Substitutions in a nanobody designed against an NlpC/P60 domain-containing protein

The target was an NlpC/P60 domain-containing protein from unclassified Olsenella.

Target sequence: MPETPQEPEQQPETPPSQGSGGHTPSGGGVATALAQVGKPYVLGTAGPDTFDCSGLVCYSYGYARGRTTYQMINSLKSTGDWKTSMSQLNYGDLIFTSSGHVGIYLGGGQLVHAATPAVGVVVANVWAFYGGGPY

Starting nanobody (both chains numbered sequentially): QVQLQESGGGLVQAGGSLRLSCAASGSTSNIAIMDWDRQAPGKQRELVATISRGGRIYYADSVKGRFTISRDNAKNTVYLQMNSLKPEDTAVYYCNAAGYRGLDDQIDYWGQGTQVTVSS

Folding the sequences together gives this model.
Amino acid sequence: MPETPQEPEQQPETPPSQGSGGHTPSGGGVATALAQVGKPYVLGTAGPDTFDCSGLVCYSYGYARGRTTYQMINSLKSTGDWKTSMSQLNYGDLIFTSSGHVGIYLGGGQLVHAATPAVGVVVANVWAFYGGGPY
Amino acid sequence: QVQLQESGGGLVQAGGSLRLSCAASGSTSNIAIMDWDRQAPGKQRELVATISRGGRIYYADSVKGRFTISRDNAKNTVYLQMNSLKPEDTAVYYCNAAGYRGLDDQIDYWGQGTQVTVSS
Repeated sequence: MPETPQEPEQQPETPPSQGSGGHTPSGGGVATALAQVGKPYVLGTAGPDTFDCSGLVCYSYGYARGRTTYQMINSLKSTGDWKTSMSQLNYGDLIFTSSGHVGIYLGGGQLVHAATPAVGVVVANVWAFYGGGPY
Repeated sequence: QVQLQESGGGLVQAGGSLRLSCAASGSTSNIAIMDWDRQAPGKQRELVATISRGGRIYYADSVKGRFTISRDNAKNTVYLQMNSLKPEDTAVYYCNAAGYRGLDDQIDYWGQGTQVTVSS
């Protein structure tokens, strides 16, 4: 095999083969998410220029817990990490304000998230709690 | 409401190829994400590949270089070309589509799954 051109949309001449979500999960994932503040929300996108809510998570943490909020919730439940009280969350945990919306918890009742098309990626006060857990 | 129908699974020898298809029907105008997951017996479901409406693609490391996802937006159909199949690829493969209700409320739709079995 003279080259590695097996990926259709991402087969430029030799793309990096490592990094399945582009970023390694860690406390550094929060720093990545915060660096996106001010960028637009676009449905179905996961960076680098635009994000939806779960796309910001994928850009910041990778794809090990899936792409969509439902996949992420199911992943957290399947690993025994789903938390039903906000007091159980730590800095950098995923926080779901509904089954269809996710952000990254910053402590102190704050999250970073891609909010809506009108707002984009922001830090905001948590306004509702559905569940959460460690990435 | 969206309905998803997978096809193309089956039994194949190691090193072989299969092509999965998933057709979406119904209220498909709000679908922004389509992807393939798989679940092997006794394992957690994992994301295999995802393609957004804008064409951005992700592959799991275990399939990168061997699997190709593509989407025909006119037909609301996503495909997974699986080459160089290994016994470790044996799983039920599920099509997933995601869109939004309102401003930010994500909703998923799932197919019933199609079995892929790779024999040594």

All structures and binding effects described here were computed, and none was measured.

The Y58F/Y59L mutant showed essentially unchanged predicted binding relative to the starting design. In CDR2, F58 preserved the tyrosine's contact with target Y63 and added one with target G22, while position 59 had no stable contact as either residue. The hydroxyl of binder Y58 therefore appeared dispensable. The starting design remained the current lead.

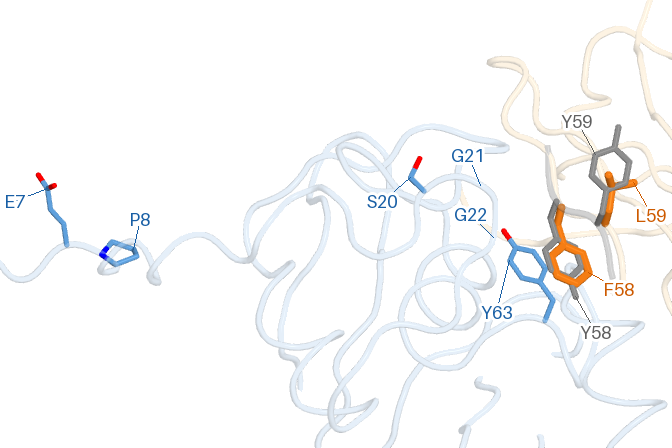
Y58F and Y59L are shown with target residues in blue, including G22 and Y63, the old side chains in gray and the new ones in orange. Dashes in these pictures mark polar contacts in a single prediction; the text counts only contacts that most of the models share.

With A32V and D108L in the binder, predicted binding was far down against the current lead. A32 in CDR1 had rested against target L43, and D108 in CDR3 had hydrogen-bonded to target T68 and lain against T68 and Y70. The mutant could not be placed reliably on the target, so its contacts were unknown. Leucine cannot form that side-chain hydrogen bond, but either substitution could have been responsible, and both were discarded.

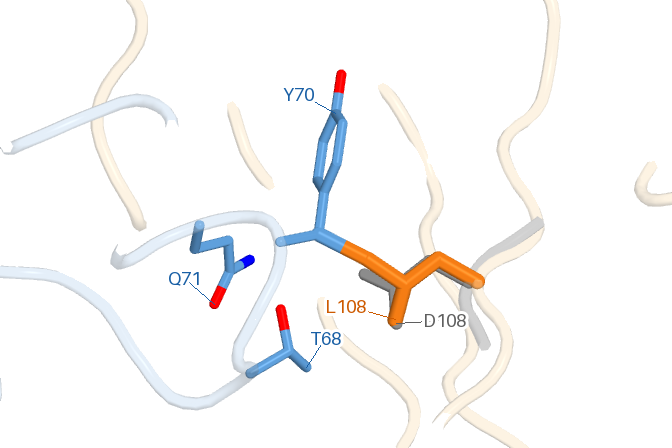
D108L is shown with target T68, Y70 and Q71.

For the D104T/D105E mutant, predicted affinity rose relative to the current lead. In CDR3, T104 gave up a backbone hydrogen bond to target H101, stayed against target T116 and gained contact with target Y41. E105 kept the hydrogen bond to target S98, although binder Q106 lost its packing against target T68. Threonine's methyl group may suit the aromatic Y41 better than a carboxylate does, but the two substitutions were not tested separately. This mutant became the current lead.

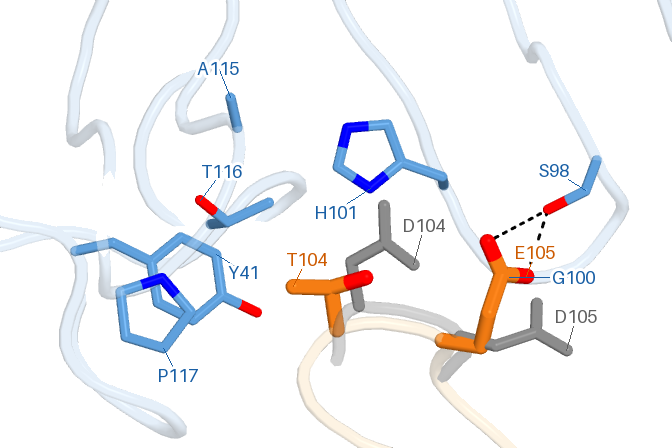
D104T and D105E are shown with target Y41, S98, H101 and T116.

Together, I33L and N96S were computed to lower affinity sharply. I33 in CDR1 had fitted against target G44, R67 and T68, whereas L33 reached only G44 and R67. In CDR3, N96 had grazed target T68 and Q71, and the shorter serine grazed Q71 alone. The binder also shifted on the target, and its T104 left target Y41. Weaker support around T68 was a plausible cause, to which either substitution could have contributed. Neither was kept.

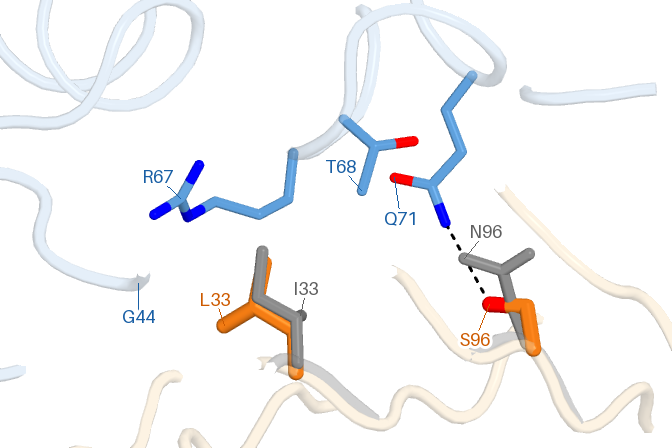
I33L and N96S are shown with target G44, R67, T68 and Q71, with the old binder superimposed on the new pose.

The A32E mutant showed reduced predicted binding and was set aside. Glutamate still touched target L43, as alanine had, but binder Y100 no longer lay against target D52. A larger, charged side chain was probably a poor match for the hydrophobic leucine and may have disturbed the nearby tyrosine.

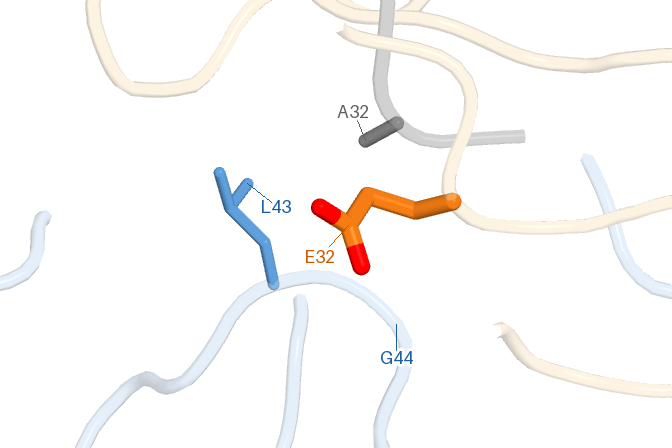
A32E is shown with target L43 and G44.

With R53G and Y100K, modelled binding was down against the current lead. R53 in CDR2 had packed against target L43 and hydrogen-bonded to its backbone, whereas glycine made only a backbone-to-backbone bond with target G44. In CDR3, K100 retained contact with L43 but lost the tyrosine's packing and hydrogen bond with target D52. Binder T104 also lost target Y41. Both substitutions removed interactions, so this mutant could not separate their costs, and the lead stood.

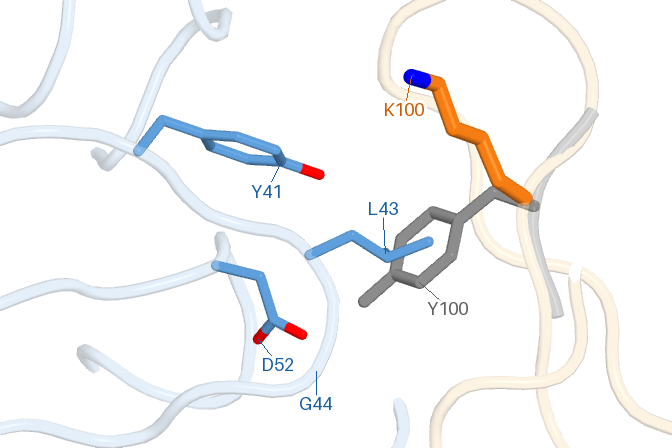
Y100K is shown with target Y41, L43, G44 and D52.

For the D108Q mutant, computed affinity rose. Like aspartate, glutamine hydrogen-bonded to target T68 and packed against T68 and Y70, and binder Q106 now regained its own contact with T68. The site thus appeared to need no negative charge, and a longer, neutral amide may have let this part of CDR3 settle more closely. D108Q was carried forward in the current lead.

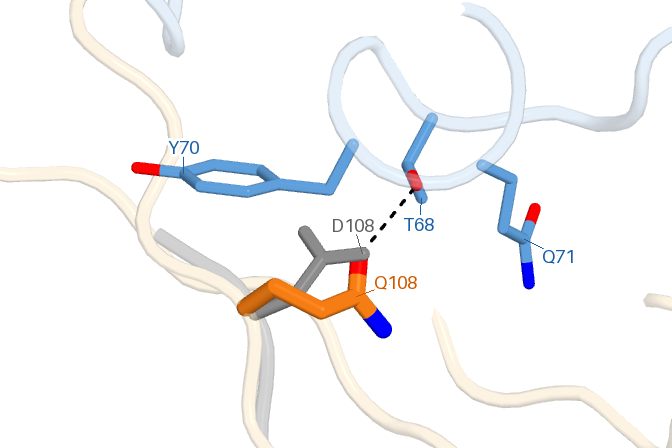
D108Q is shown with target T68, Y70 and Q71, with the old binder superimposed on the new pose.

D35S in the binder was predicted to lower affinity. D35 in CDR1 had hydrogen-bonded to target Q71, which the shorter serine only brushed. Binder N96 formed a new hydrogen bond to Q71, but this apparently did not compensate. The carboxylate seemed better placed to accept a bond from the glutamine amide, and D35 was retained.

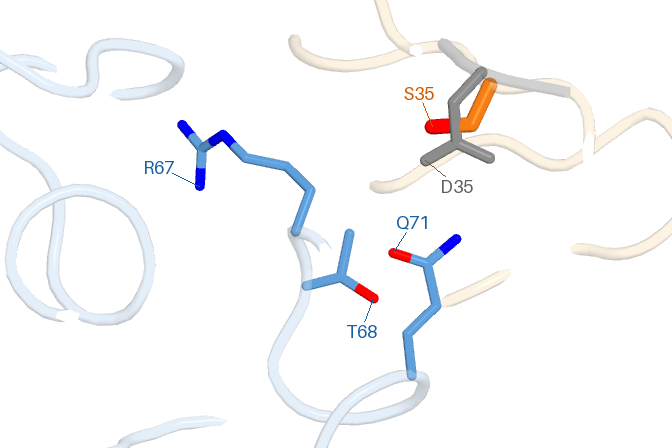
D35S is shown with target R67, T68 and Q71.

The S52E/I57D mutant showed improved predicted binding. In CDR2, S52 had hydrogen-bonded to the backbone of target G44. E52 instead formed a salt bridge with target R67 and a hydrogen bond with target Y63, packing against both and against target A46. Binder I33 lost its contact with G44, and position 57 had no stable contact before or after. An acid long enough to reach the arginine was the likeliest explanation, although an indirect effect of I57D could not be excluded. Both substitutions entered the current lead.

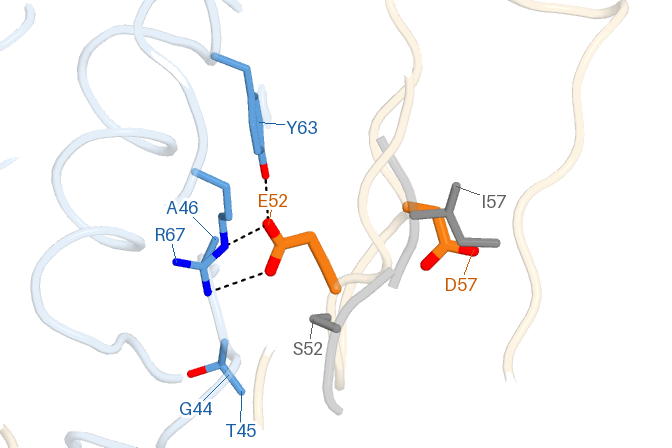
S52E and I57D are shown with target G44, A46, Y63 and R67.

With Y100K alone, predicted binding was down against the current lead. Lysine again kept contact with target L43 and lost the hydrogen bond to target D52, forming no salt bridge despite the opposite charges. Binder E105 gained contact with target G100, while binder T104 again lost target Y41. The rigid tyrosine ring probably held its hydroxyl toward D52 in a way that a flexible chain could not reproduce. Y100 was kept.

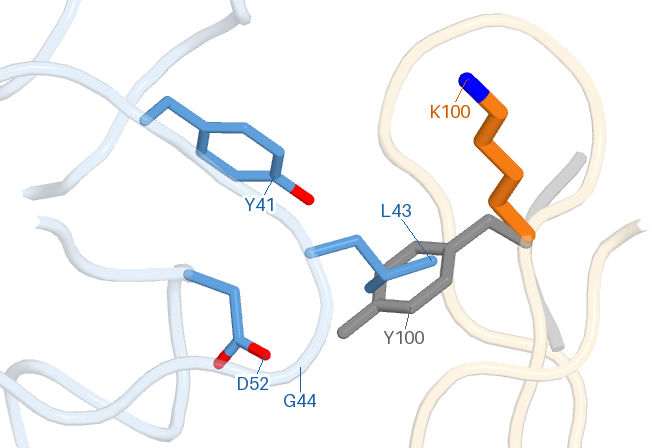
Y100K is shown with target Y41, L43, G44 and D52.

For the T50Y/G55Y mutant, modelled affinity fell steeply. In CDR2, Y50 kept the threonine's packing against target Y63 and R67 and added a hydrogen bond to Y63, while Y55 lost the glycine's light touch on target G47. The binder moved on the target: its I33 and E52 gained target G44 but lost target T68 and A46, respectively, and its framework residue L47 left target G66. The added bulk of one or both rings may have forced this rearrangement, and the pair was dropped.

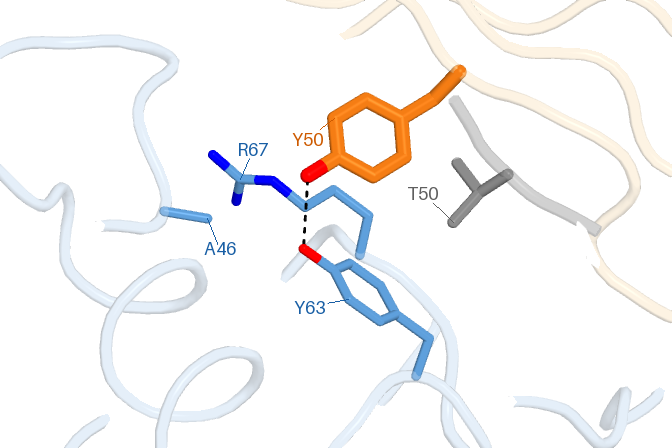
T50Y is shown with target A46, Y63 and R67.

Q106Y in CDR3 was predicted to lower affinity substantially. Tyrosine preserved hydrogen bonds to target S54 and the T69 backbone, stayed against T68 and T69, and reached target C53. However, it lost the glutamine's bond to the T69 side chain and its backbone bonds to target Y70 and G100. Elsewhere, binder E52 gained a bond to the backbone of target A46, but binder Y100 lost its bond to target D52 and binder T104 left target Y41. The ring was probably too large for a polar site that fitted a slender amide. The lead was unchanged.

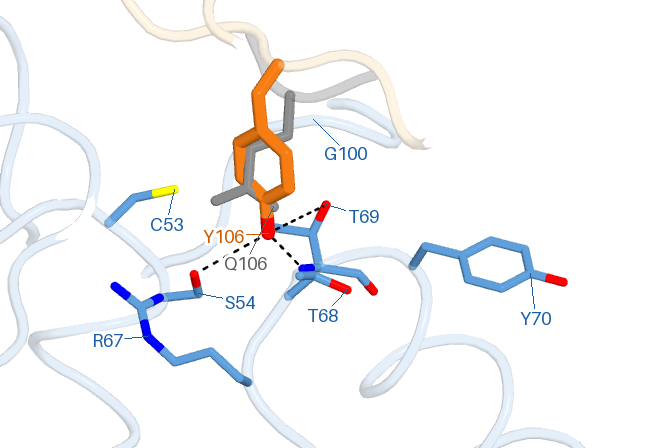
Q106Y is shown with target C53, S54, T68, T69, Y70 and G100.

The G54S/Y100L mutant showed greatly reduced predicted binding. Binder G54 in CDR2 had skimmed target G47 and P48, whereas serine made no stable contact. L100 still met target L43 but had no polar group for target D52. Binder E52 also lost its hydrogen bond to target Y63 and its packing against Y63 and R67. New framework hydrogen bonds, from binder D37 and Q44 to target Q71 and S78, respectively, apparently did not offset these losses. The decline could not be assigned to one substitution, and neither was adopted.

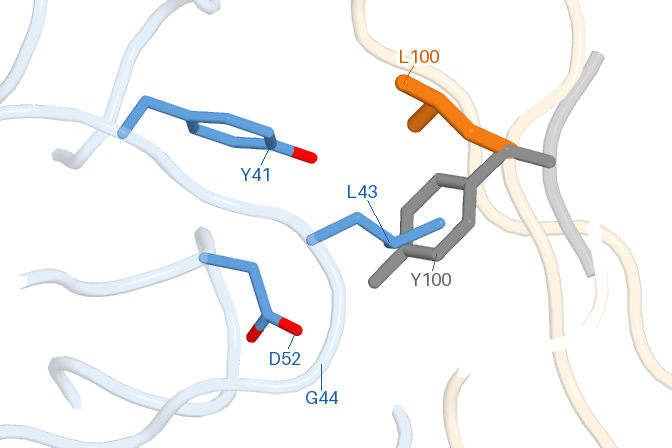
Y100L is shown with target Y41, L43, G44 and D52.

With G54I, computed binding was down against the current lead. Isoleucine contacted target T45 in place of G47 and P48, while binder E52 lost its packing against target A46 and Y63. As with the serine mutant, a side chain here coincided with a poorer fit of E52, suggesting that CDR2 relied on the small size or backbone freedom of glycine. Binder G54 was retained.

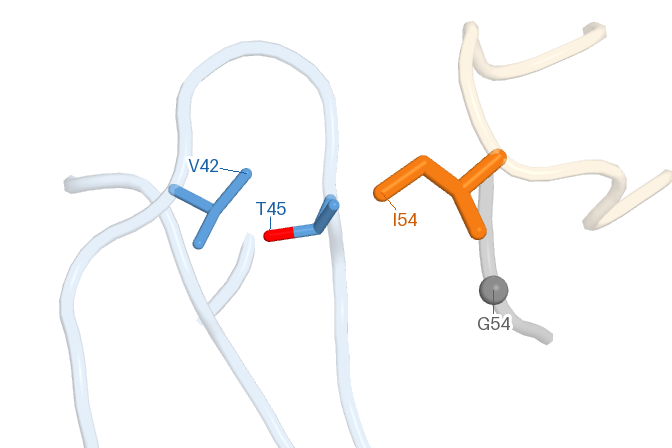
G54I is shown with target V42 and T45.

For the Y58N/Y100Q mutant, predicted affinity fell markedly. N58 still touched target Y63, though without an aromatic ring. Q100 remained against target L43 but hydrogen-bonded to target Y41 instead of D52. Binder E52 lost target A46 and Y63 and moved against target G44, and binder D37 gained a bond to target Q71. The amides seemed poor replacements for the tyrosines, although their separate effects were unresolved. Both were discarded.

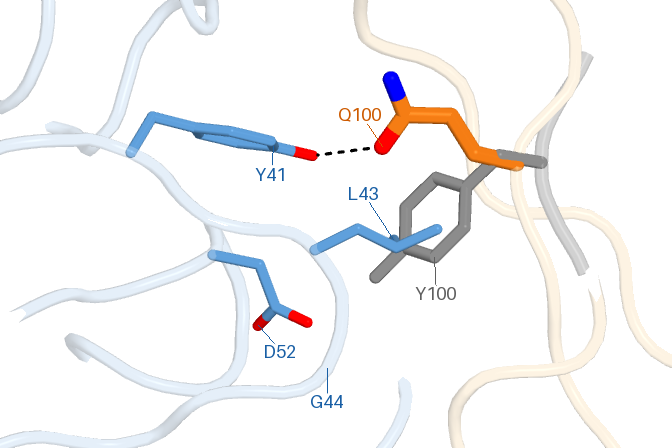
Y100Q is shown with target Y41, L43, G44 and D52.

Y58P and N96F together were computed to lower affinity considerably. Proline lost the contact with target Y63, while binder T50 lost target Y63 and R67 and binder E52 lost target A46. F96 packed against target Q71, which asparagine had only grazed, and binder D37, Y100 and T104 also gained interactions. Proline may have distorted the strand flanking CDR2, though a cost from the bulky phenylalanine was also possible. The lead stood.

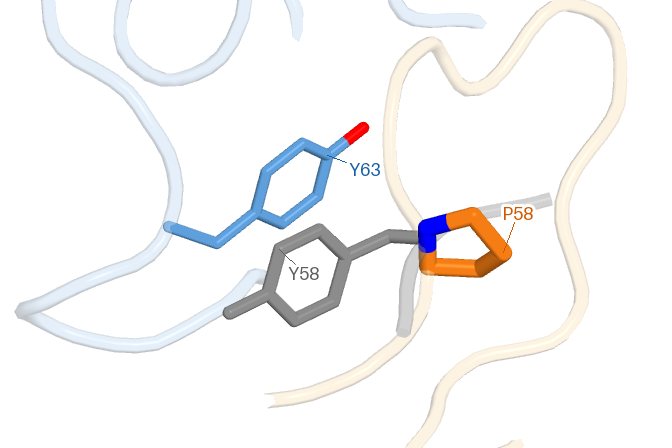
Y58P is shown with target Y63.

The R53W/Y58I mutant showed much weaker predicted binding. Binder R53 had hydrogen-bonded to the backbones of target L43 and G44, whereas tryptophan only brushed G44 and T45. I58 kept contact with target Y63, but binder T50 lost target R67 and binder E52 lost target A46. Binder Q44 gained a bond to target S78. Loss of the arginine's anchoring offered one explanation, although Y58I may have contributed. Neither substitution was kept.

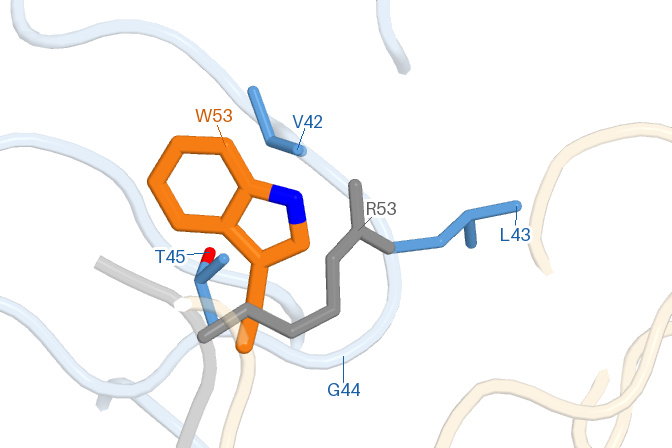
R53W is shown with target V42, L43, G44 and T45.

The best design overall carried S52E, I57D, D104T, D105E and D108Q. It was predicted to bind far better than the starting nanobody, with a confidently modelled interface.

Final sequence: QVQLQESGGGLVQAGGSLRLSCAASGSTSNIAIMDWDRQAPGKQRELVATIERGGRDYYADSVKGRFTISRDNAKNTVYLQMNSLKPEDTAVYYCNAAGYRGLTEQIQYWGQGTQVTVSS

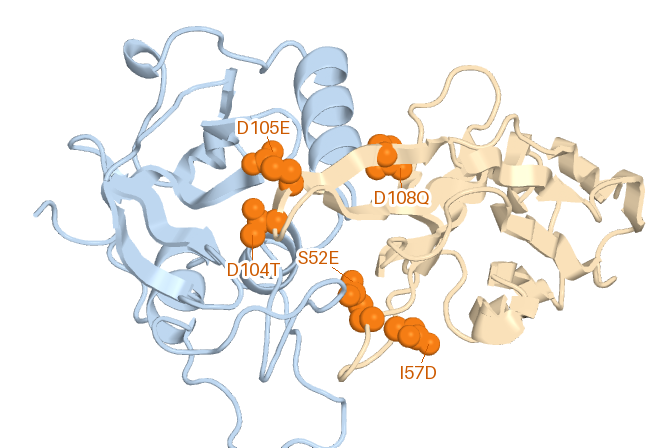
The final complex is shown with the target in pale blue, the binder in pale orange and the side chains that differ from the start as orange spheres.

In CDR3, the predictions favored a slender amide at binder position 106, bonded to target S54 and T69, and a neutral glutamine at 108 against target T68 and Y70. Tyrosine was preferred at binder position 100, where it spanned target L43 and D52. Binder T104, against target Y41 and T116, and E105, bonded to target S98, were favored as a pair.

In CDR2, the predictions favored glutamate at binder position 52, facing target R67 and Y63, although it was tested only alongside I57D. They also supported keeping glycine at 54 and, less directly, a compact threonine at 50, arginine at 53 and an aromatic ring at 58. In CDR1, they favored alanine at 32 beside target L43, aspartate at 35 for target Q71 and, tentatively, isoleucine at 33. Framework residues L47 and W110 completed the interface but were not varied.

The predictions disfavored charge beside target L43 at binder position 32, shortening D35, replacing Y100, and adding bulk at binder positions 54 or 106. A new contact was seldom worthwhile when it came at the expense of established hydrogen bonds or the fit of neighboring residues.